# Recognition of ribosomal protein bL21c by a nanobody

The starting design is a 115-residue nanobody that lies across several strands and neighbouring loops of its target, the large ribosomal subunit protein bL21c from Pavlovaceae. None of the structures or outcomes described here has been tested experimentally; all are model-based predictions.

Target sequence, possibly one domain of the protein: MNYAIVEACGKQYWFEPGFFYEVDRLVGTEPGDKISFNKILLVREGETSKLGKPCLKDITVNATVMRHSLDKKVVVFKMRPKKRSRFKTGFRRKITRIHIDSIT

Starting nanobody: QVQLQESGGGLVQPGGSLRLSCAASGSLDDDGYMGWYRQPPGKQREWVATITIDGTEFYADSVKGRFAISRDNAKNTVYLQMNDLKPEDTAVYYCNAKQDYTPSWGQGTQVTVSS

Predicted starting complex, target first:
């Protein structure tokens, strides 16, 4: 199994070639754009691993932007303890769906 | 959960062609996708190609221009046309489907490219 642990936008992602992933919105990109991640924390190749200190140099994860969308609503409850009424605040995270093309 | 059945593998000479098929039972959501992976002898399984429900195609660099993935939605079947085959394409080829973030795998079909 080949994969990389990548840091992007303050989050860590597990990326495998041939899969798509939903990440926080990649501002300034459009569907079809080729992008690269260079904050690579770890790479697994077969039975060997390389761990960055803090990041691996000369390793890049390449991806293709598929689309931008809003994630499903995250229901945020604010409940007033002494009342029977409840309200929900919908929040939809801005996301970008990407396809992981390679780890080079 | 989707069940997958690969077929079409075999022995072929270098420069030859094969067409792999992957029949899926069950249905995929709009965000589902299918693809092909291969495991060469003594090596890790590696990604080959991906196709989405709407027909968007992705290829590993090692097979671009030689392999073509396609989909027949009426038959719920994905194909891999492999042209200009080389000895390094020898592997067990696995079909894969992802739905609800859970991959399903077929049992594999052997492709051998040898003189």
């Amino acid at each position: 199994m080949n994969y990389a642990i990548v840091e992007a936008c303050g989050k860590q992602y597990w990326f495998e070639p041939g899969f798509f992933y939903e990440v926080d919105r990649l501002v300034g990109t459009e569907p079809g754009d080729k992008i690269s991640f260079n904050k690579i924390l770890l790479v697994r190749e077969g039975e060997t691993s390389k761990l960055g200190k803090p990041c691996l140099k000369d390793i890049t994860v390449n991806a293709t932007v598929m689309r931008h969308s809003l994630d499903k609503k995250v229901v945020v409850f604010k409940m007033r303890p002494k009342k029977r009424s409840r309200f929900k605040t919908g929040f939809r995270r801005k996301i970008t769906r990407i396809h992981i093309d390679s780890i080079t | 959960q989707v069940q997958l059945q690969e077929s079409g593998g075999g022995l072929v000479q270098p420069g030859g062609s094969l067409r792999l098929s992957c029949a899926a039972s069950g249905s995929l959501d709009d965000d589902g996708y299918m693809g092909w992976y291969r495991q060469p002898p003594g090596k890790q399984r590696e990604w080959v190609a991906t196709i989405t429900i709407d027909g968007t195609e992705f290829y590993a660099d090692s097979v671009k221009g030689r392999f073509a993935i396609s989909r027949d939605n009426a038959k719920n079947t994905v194909y891999l046309q492999m042209n200009d085959l080389k000895p390094e394409d020898t592997a067990v080829y696995y079909c894969n489907a992802k739905q609800d973030y859970t991959p399903s795998w077929g049992q594999g079909t052997q492709v051998t490219v040898s003189s």

Numbering runs sequentially along each chain, rather than by an antibody scheme. In the binder's CDR1, D31 forms salt bridges with target R67 and R97, while Y33 lies against target F19 and F20. In CDR2, T50 and F58 meet at target H99, and from CDR3, K98 reaches target F19. The framework also takes part: W47 covers target P17, G18, H99 and D101, and Y37 and Q44 hydrogen-bond to the backbone of target P17 and M1, respectively.

Each trial makes substitutions in the incumbent, the best binder design so far, and is judged against it.

## Trial 1. T52I and P103I

Binder T52, in CDR2, has no steady contact with the target, and P103, in CDR3, only grazes target F19. Replacing both with isoleucine is predicted to be a large loss for binding.

I52 rests against target F20 and I103 against target F19, while binder D31 comes near the like-charged target E22. The new nonpolar contacts look reasonable and do not explain so large a loss. The starting design remains the incumbent.

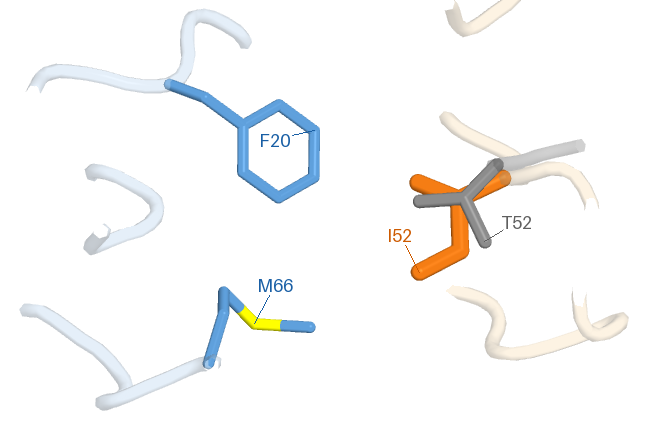
T52I beside target F20 and M66, with the old side chain in gray, the new one in orange and target residues in blue. In every panel, a dashed line is a polar contact in that particular model; the discussion ignores those that don't recur across predictions.

## Trial 2. D31W and F58L

Binder D31 pairs with target R67 and R97 and also makes a backbone hydrogen bond to R97. F58 covers target T64, M66 and H99. The takeaway for D31W with F58L is that predicted binding deteriorates sharply.

The variant cannot be placed reliably on the target. Tryptophan offers the arginines no opposing charge, and leucine lacks the broad face of a ring, so either change could be responsible.

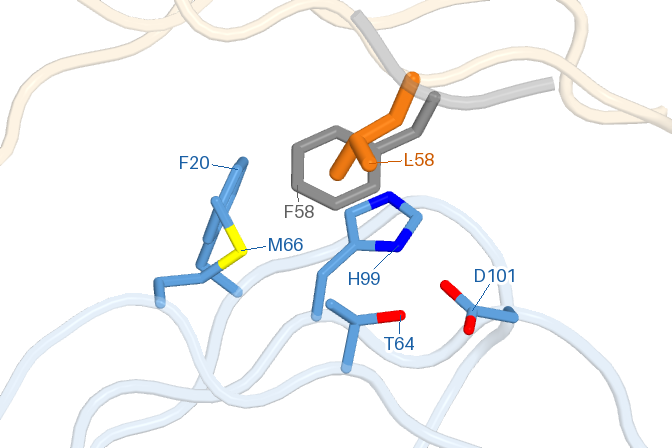
F58L with target F20, T64, M66, H99 and D101.

## Trial 3. D31Y, Y33W and K98E

Besides the arginine partner D31, this trial changes binder Y33, which contacts target F19 and F20 and hydrogen-bonds to the F20 backbone, and K98, which leans on target F19. The model says the three substitutions greatly weaken the interface.

No dependable binding geometry emerges. An acid is removed, a ring enlarged and a charge reversed at once, and their effects cannot be separated.

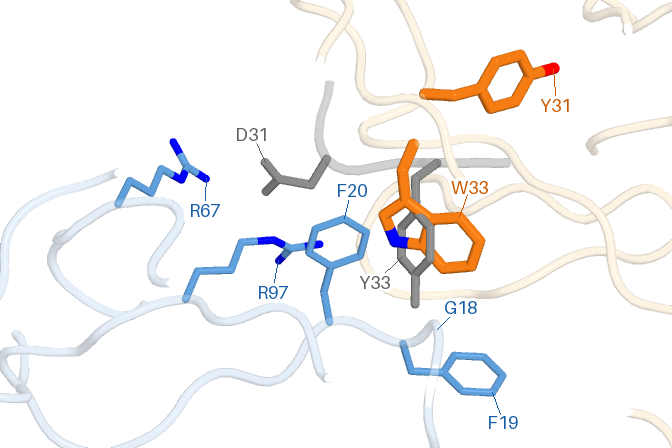
Y33W and D31Y with target G18, F19, F20, R67 and R97.

## Trial 4. Y33K and T50R

Binder Y33 sits on the target's two phenylalanines, and T50 both touches and hydrogen-bonds to target H99. With lysine and arginine in their places, the variant looks in the model like a far worse binder than the incumbent.

Its position on the target is uncertain. Long, charged side chains plausibly fit poorly where an aromatic ring and a compact hydroxyl group lay against the surface.

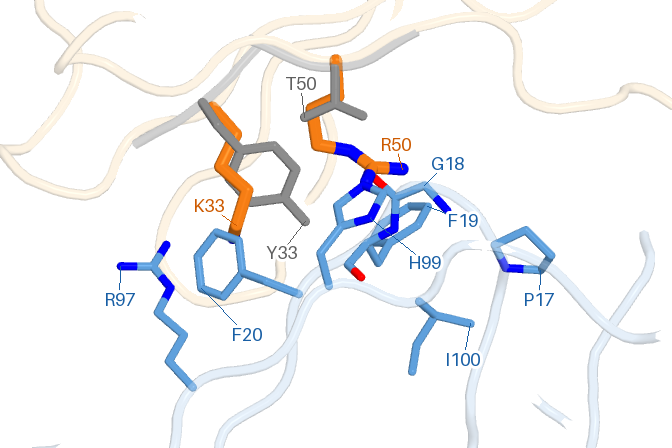
T50R and Y33K, overlaid on the incumbent's pose, with target P17, G18, F19, F20, R97, H99 and I100.

## Trial 5. D31P and Y33I

Both substitutions fall in CDR1, where D31 engages the target arginines and Y33 the target phenylalanines. The pair is computed to be a heavy loss for binding.

The model finds no convincing arrangement. Proline removes a charge and restricts the loop backbone, while isoleucine keeps nonpolar bulk but has neither ring nor hydroxyl. Either could unsettle this part of the interface.

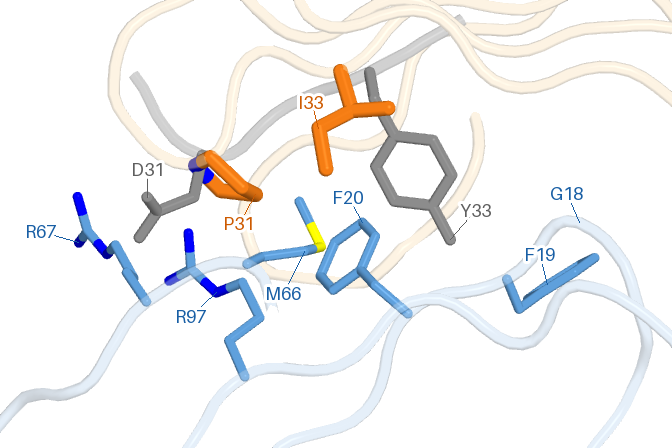
Y33I and D31P with target G18, F19, F20, M66, R67 and R97.

## Trial 6. D31S, Y33R and F58Y

The same two CDR1 positions change along with binder F58, the ring over target T64, M66 and H99. The takeaway for this combination is a steep fall in predicted binding.

The complex is left poorly defined. F58Y adds only a hydroxyl, but it arrives with a lost acid and a new positive charge in CDR1, so the trial says little about tyrosine at 58 by itself.

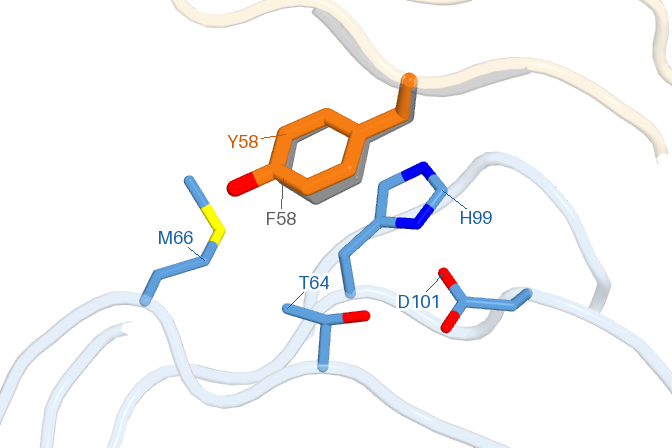
F58Y, overlaid on the incumbent's pose, with target T64, M66, H99 and D101.

## Trial 7. D31S and T50I

Binder D31 supplies the salt bridges to target R67 and R97, and T50 the hydrogen bond to target H99. The model says that exchanging them for serine and isoleucine severely weakens the interface.

Again the binder has no trustworthy placement. Serine cannot form a salt bridge, and isoleucine, though branched like threonine, has no side-chain hydrogen-bonding group. Keeping both aromatic residues, Y33 and F58, appears insufficient to offset these changes.

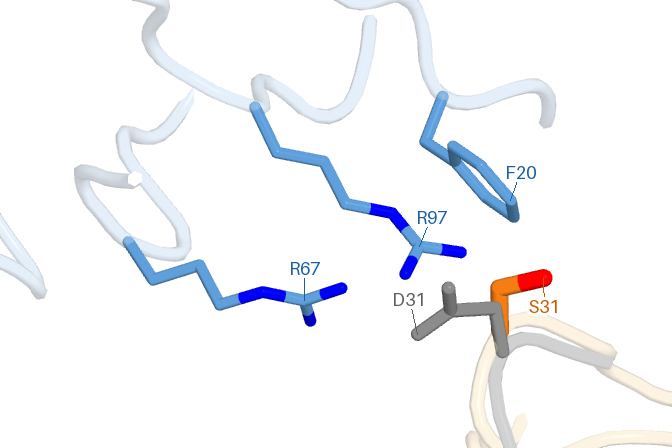
D31S, overlaid on the incumbent's pose, with target F20, R67 and R97.

## Trial 8. E57T and P103V

Binder E57, in CDR2, makes no lasting target contact, and P103 just brushes target F19. The variant with E57T and P103V looks like a better binder than the incumbent in the prediction.

V103 settles against target F19, while T57 still has no steady partner. A small branched hydrocarbon plausibly suits the phenyl ring, although removing the charge at 57 may help indirectly. Isoleucine at 103 also reached F19 in trial 1, so that contact alone does not ensure a gain. Binder D31 approaches target E22 in both trials, so this repulsion does not distinguish them either. Both substitutions are carried forward in the new incumbent.

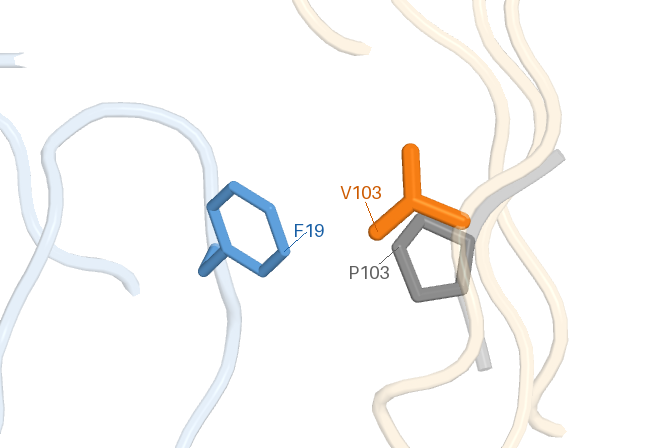
P103V beside target F19.

## Trial 9. Y33I and T56S

Binder Y33 holds target F19 and F20, whereas T56, in CDR2, has only a glancing contact with target M66. Y33I with T56S is predicted to be a major loss for binding.

The model cannot settle on a bound arrangement. Since T56S removes just a methyl group at a marginal contact, losing the tyrosine is the likelier cause, though it is not tested alone.

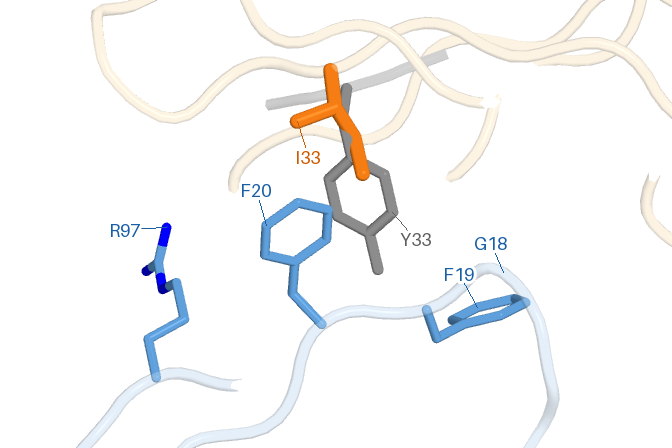
Y33I with target G18, F19, F20 and R97.

## Trial 10. Y33W and T50Y

These substitutions enlarge two hydrogen-bonding binder residues, Y33 at the backbone of target F20 and T50 at target H99. The takeaway is that computed binding deteriorates drastically.

No reliable complex is obtained. Both new side chains can still donate a hydrogen bond, but their size and geometry may keep them from reaching the original partners.

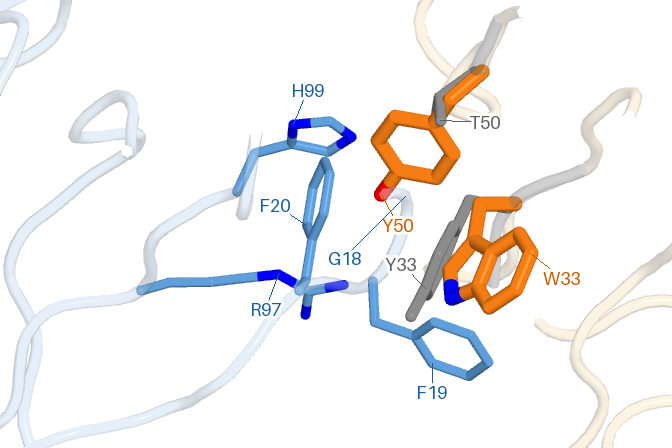
T50Y and Y33W, overlaid on the incumbent's pose, with target G18, F19, F20, R97 and H99.

## Trial 11. D30E, I53M and T56I

Binder D30 in CDR1 and I53 in CDR2 have no steady target partners, and T56 skims target M66. The model says the three substitutions together strengthen the interface.

I56 now makes a real contact with target M66, while E30 and M53 remain unengaged. Binder D31 no longer lies close to target E22. It also gives up its salt bridge and side-chain packing with R97, but keeps the R67 salt bridge and the backbone hydrogen bond to R97. A nonpolar side chain against methionine and relief of charge repulsion are both plausible reasons for the gain, and no one substitution can be credited. All three pass into the new incumbent.

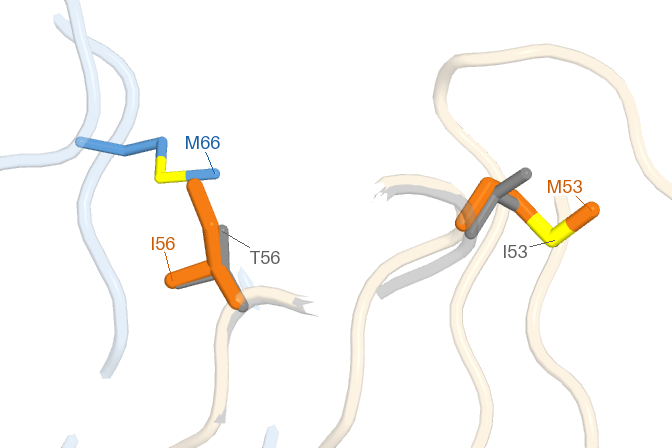
T56I and I53M with target M66.

## Trial 12. Y33W and I56E

In the incumbent, Y33 contacts target F19 and F20 and bonds to the F20 backbone, and I56 lies against target M66. The variant with tryptophan and glutamate at these positions looks, in the model, like a much worse binder.

W33 keeps contact with both phenylalanines but lacks the backbone hydrogen bond, and E56 scarcely reaches M66. Binder T50 loses its hold on target H99, hydrogen bond included, and meets target F20 instead. Aromatic contact thus seems insufficient when the nearby hydrogen bonds are lost, and a carboxylate is probably a poor partner for methionine.

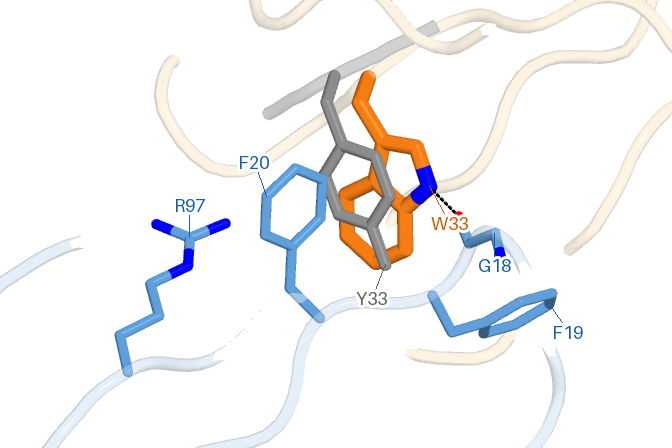
Y33W with target G18, F19, F20 and R97.

## Trial 13. D31Y, Y33S and F58M

Binder D31 pairs with target R67, Y33 covers target F19 and F20, and F58 now touches target F20 as well as T64, M66 and H99. Replacing all three is expected to be a severe loss for binding.

The variant has no well-defined seat. Removing a salt bridge and two well-placed rings together probably takes away too much of the interface.

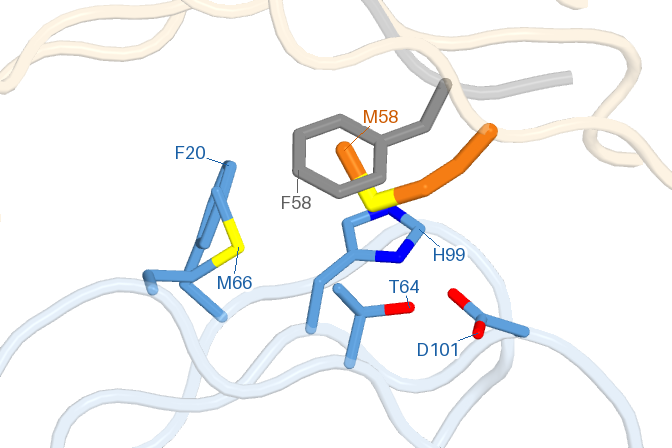
F58M with target F20, T64, M66, H99 and D101.

## Trial 14. Y33S, T52D and K98N

These binder residues all border one target strand. Y33 meets F19 and F20, T52 now touches F20, and K98 contacts F19 and hydrogen-bonds to the G18 backbone. The takeaway for the three substitutions is a pronounced drop in predicted binding.

The model gives no credible placement. Short polar or charged groups probably cover the two phenyl rings poorly.

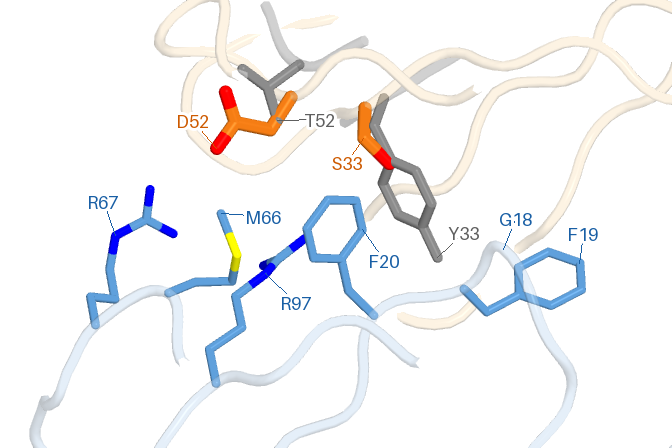
Y33S and T52D with target G18, F19, F20, M66, R67 and R97.

## Trial 15. D31T, Y33F and I56L

Binder D31 bridges to target R67, Y33 bonds to the backbone of target F20, and I56 rests on target M66. The model says these three substitutions greatly weaken the interface.

Although side-chain sizes change little, the bound geometry becomes uncertain. Phenylalanine lacks the tyrosine hydroxyl and threonine lacks the aspartate charge, which suggests that the polar groups matter. The altered branching at 56 may also contribute.

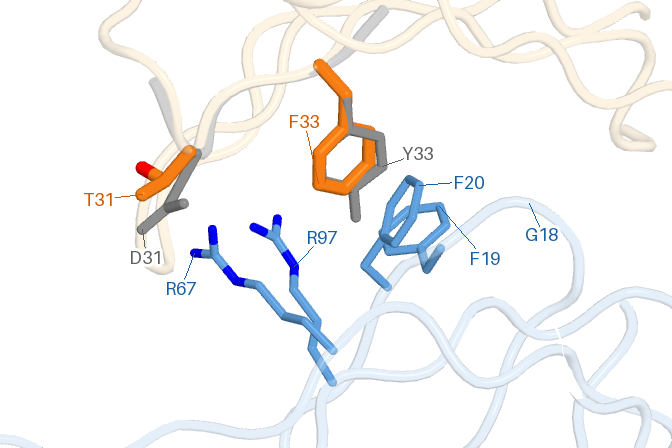
Y33F and D31T with target G18, F19, F20, R67 and R97.

## Trial 16. Y33D, F58S and K98V

Binder Y33 and K98 share target F19, and F58 spans target F20, T64, M66 and H99. With all three replaced, the variant looks like a far poorer binder than the incumbent in the prediction.

It cannot be positioned with confidence. Two rings give way to small polar groups, and valine has no side-chain donor for the target G18 backbone, so several losses probably compound.

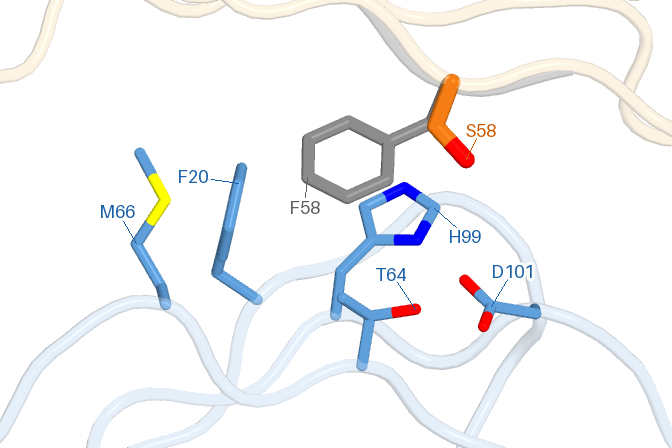
F58S, overlaid on the incumbent's pose, with target F20, T64, M66, H99 and D101.

## The resulting design and what the target favors

The best design overall comes from trial 11 and differs from the start by D30E, I53M, T56I, E57T and P103V. It is predicted to bind far better than the starting nanobody, and its interface is modelled with confidence.

Final nanobody: QVQLQESGGGLVQPGGSLRLSCAASGSLDEDGYMGWYRQPPGKQREWVATITMDGITFYADSVKGRFAISRDNAKNTVYLQMNDLKPEDTAVYYCNAKQDYTVSWGQGTQVTVSS

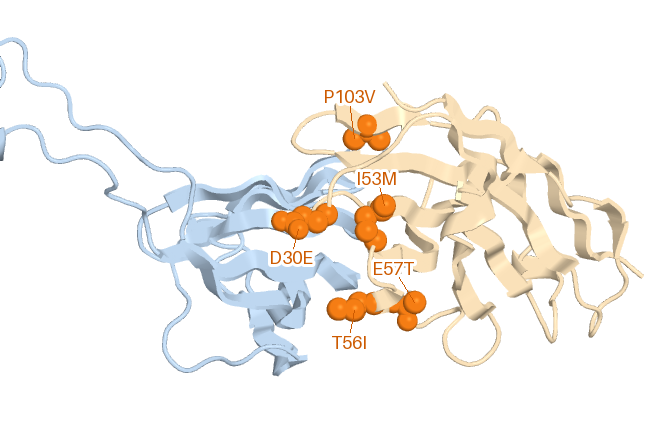
The whole final complex, with the target in pale blue, the binder in pale orange and the side chains that differ from the start as orange spheres.

The predictions favor keeping the core of the starting interface. At binder position 33, that means tyrosine, with a ring for target F19 and F20 and a hydrogen bond to the F20 backbone. It also means an acid at 31 for target R67, a small hydroxyl-bearing residue at 50 for target H99, phenylalanine at 58 across target F20, T64, M66 and H99, and lysine at 98 for target G18 and F19. Every variant that changes one of these is predicted to bind far worse, although each carries other substitutions too. Framework W47 makes broad contact throughout but is never varied.

The predicted gains come with changes around this core, including valine at 103 against target F19 and isoleucine at 56 against target M66, alongside substitutions that make no steady contact. Threonine stays at 52, next to target F20. The predictions argue against putting charges or short polar groups in place of the nonpolar contacts, enlarging positions 33 and 50, or giving up the core's hydrogen bonds and R67 salt bridge for extra nonpolar bulk.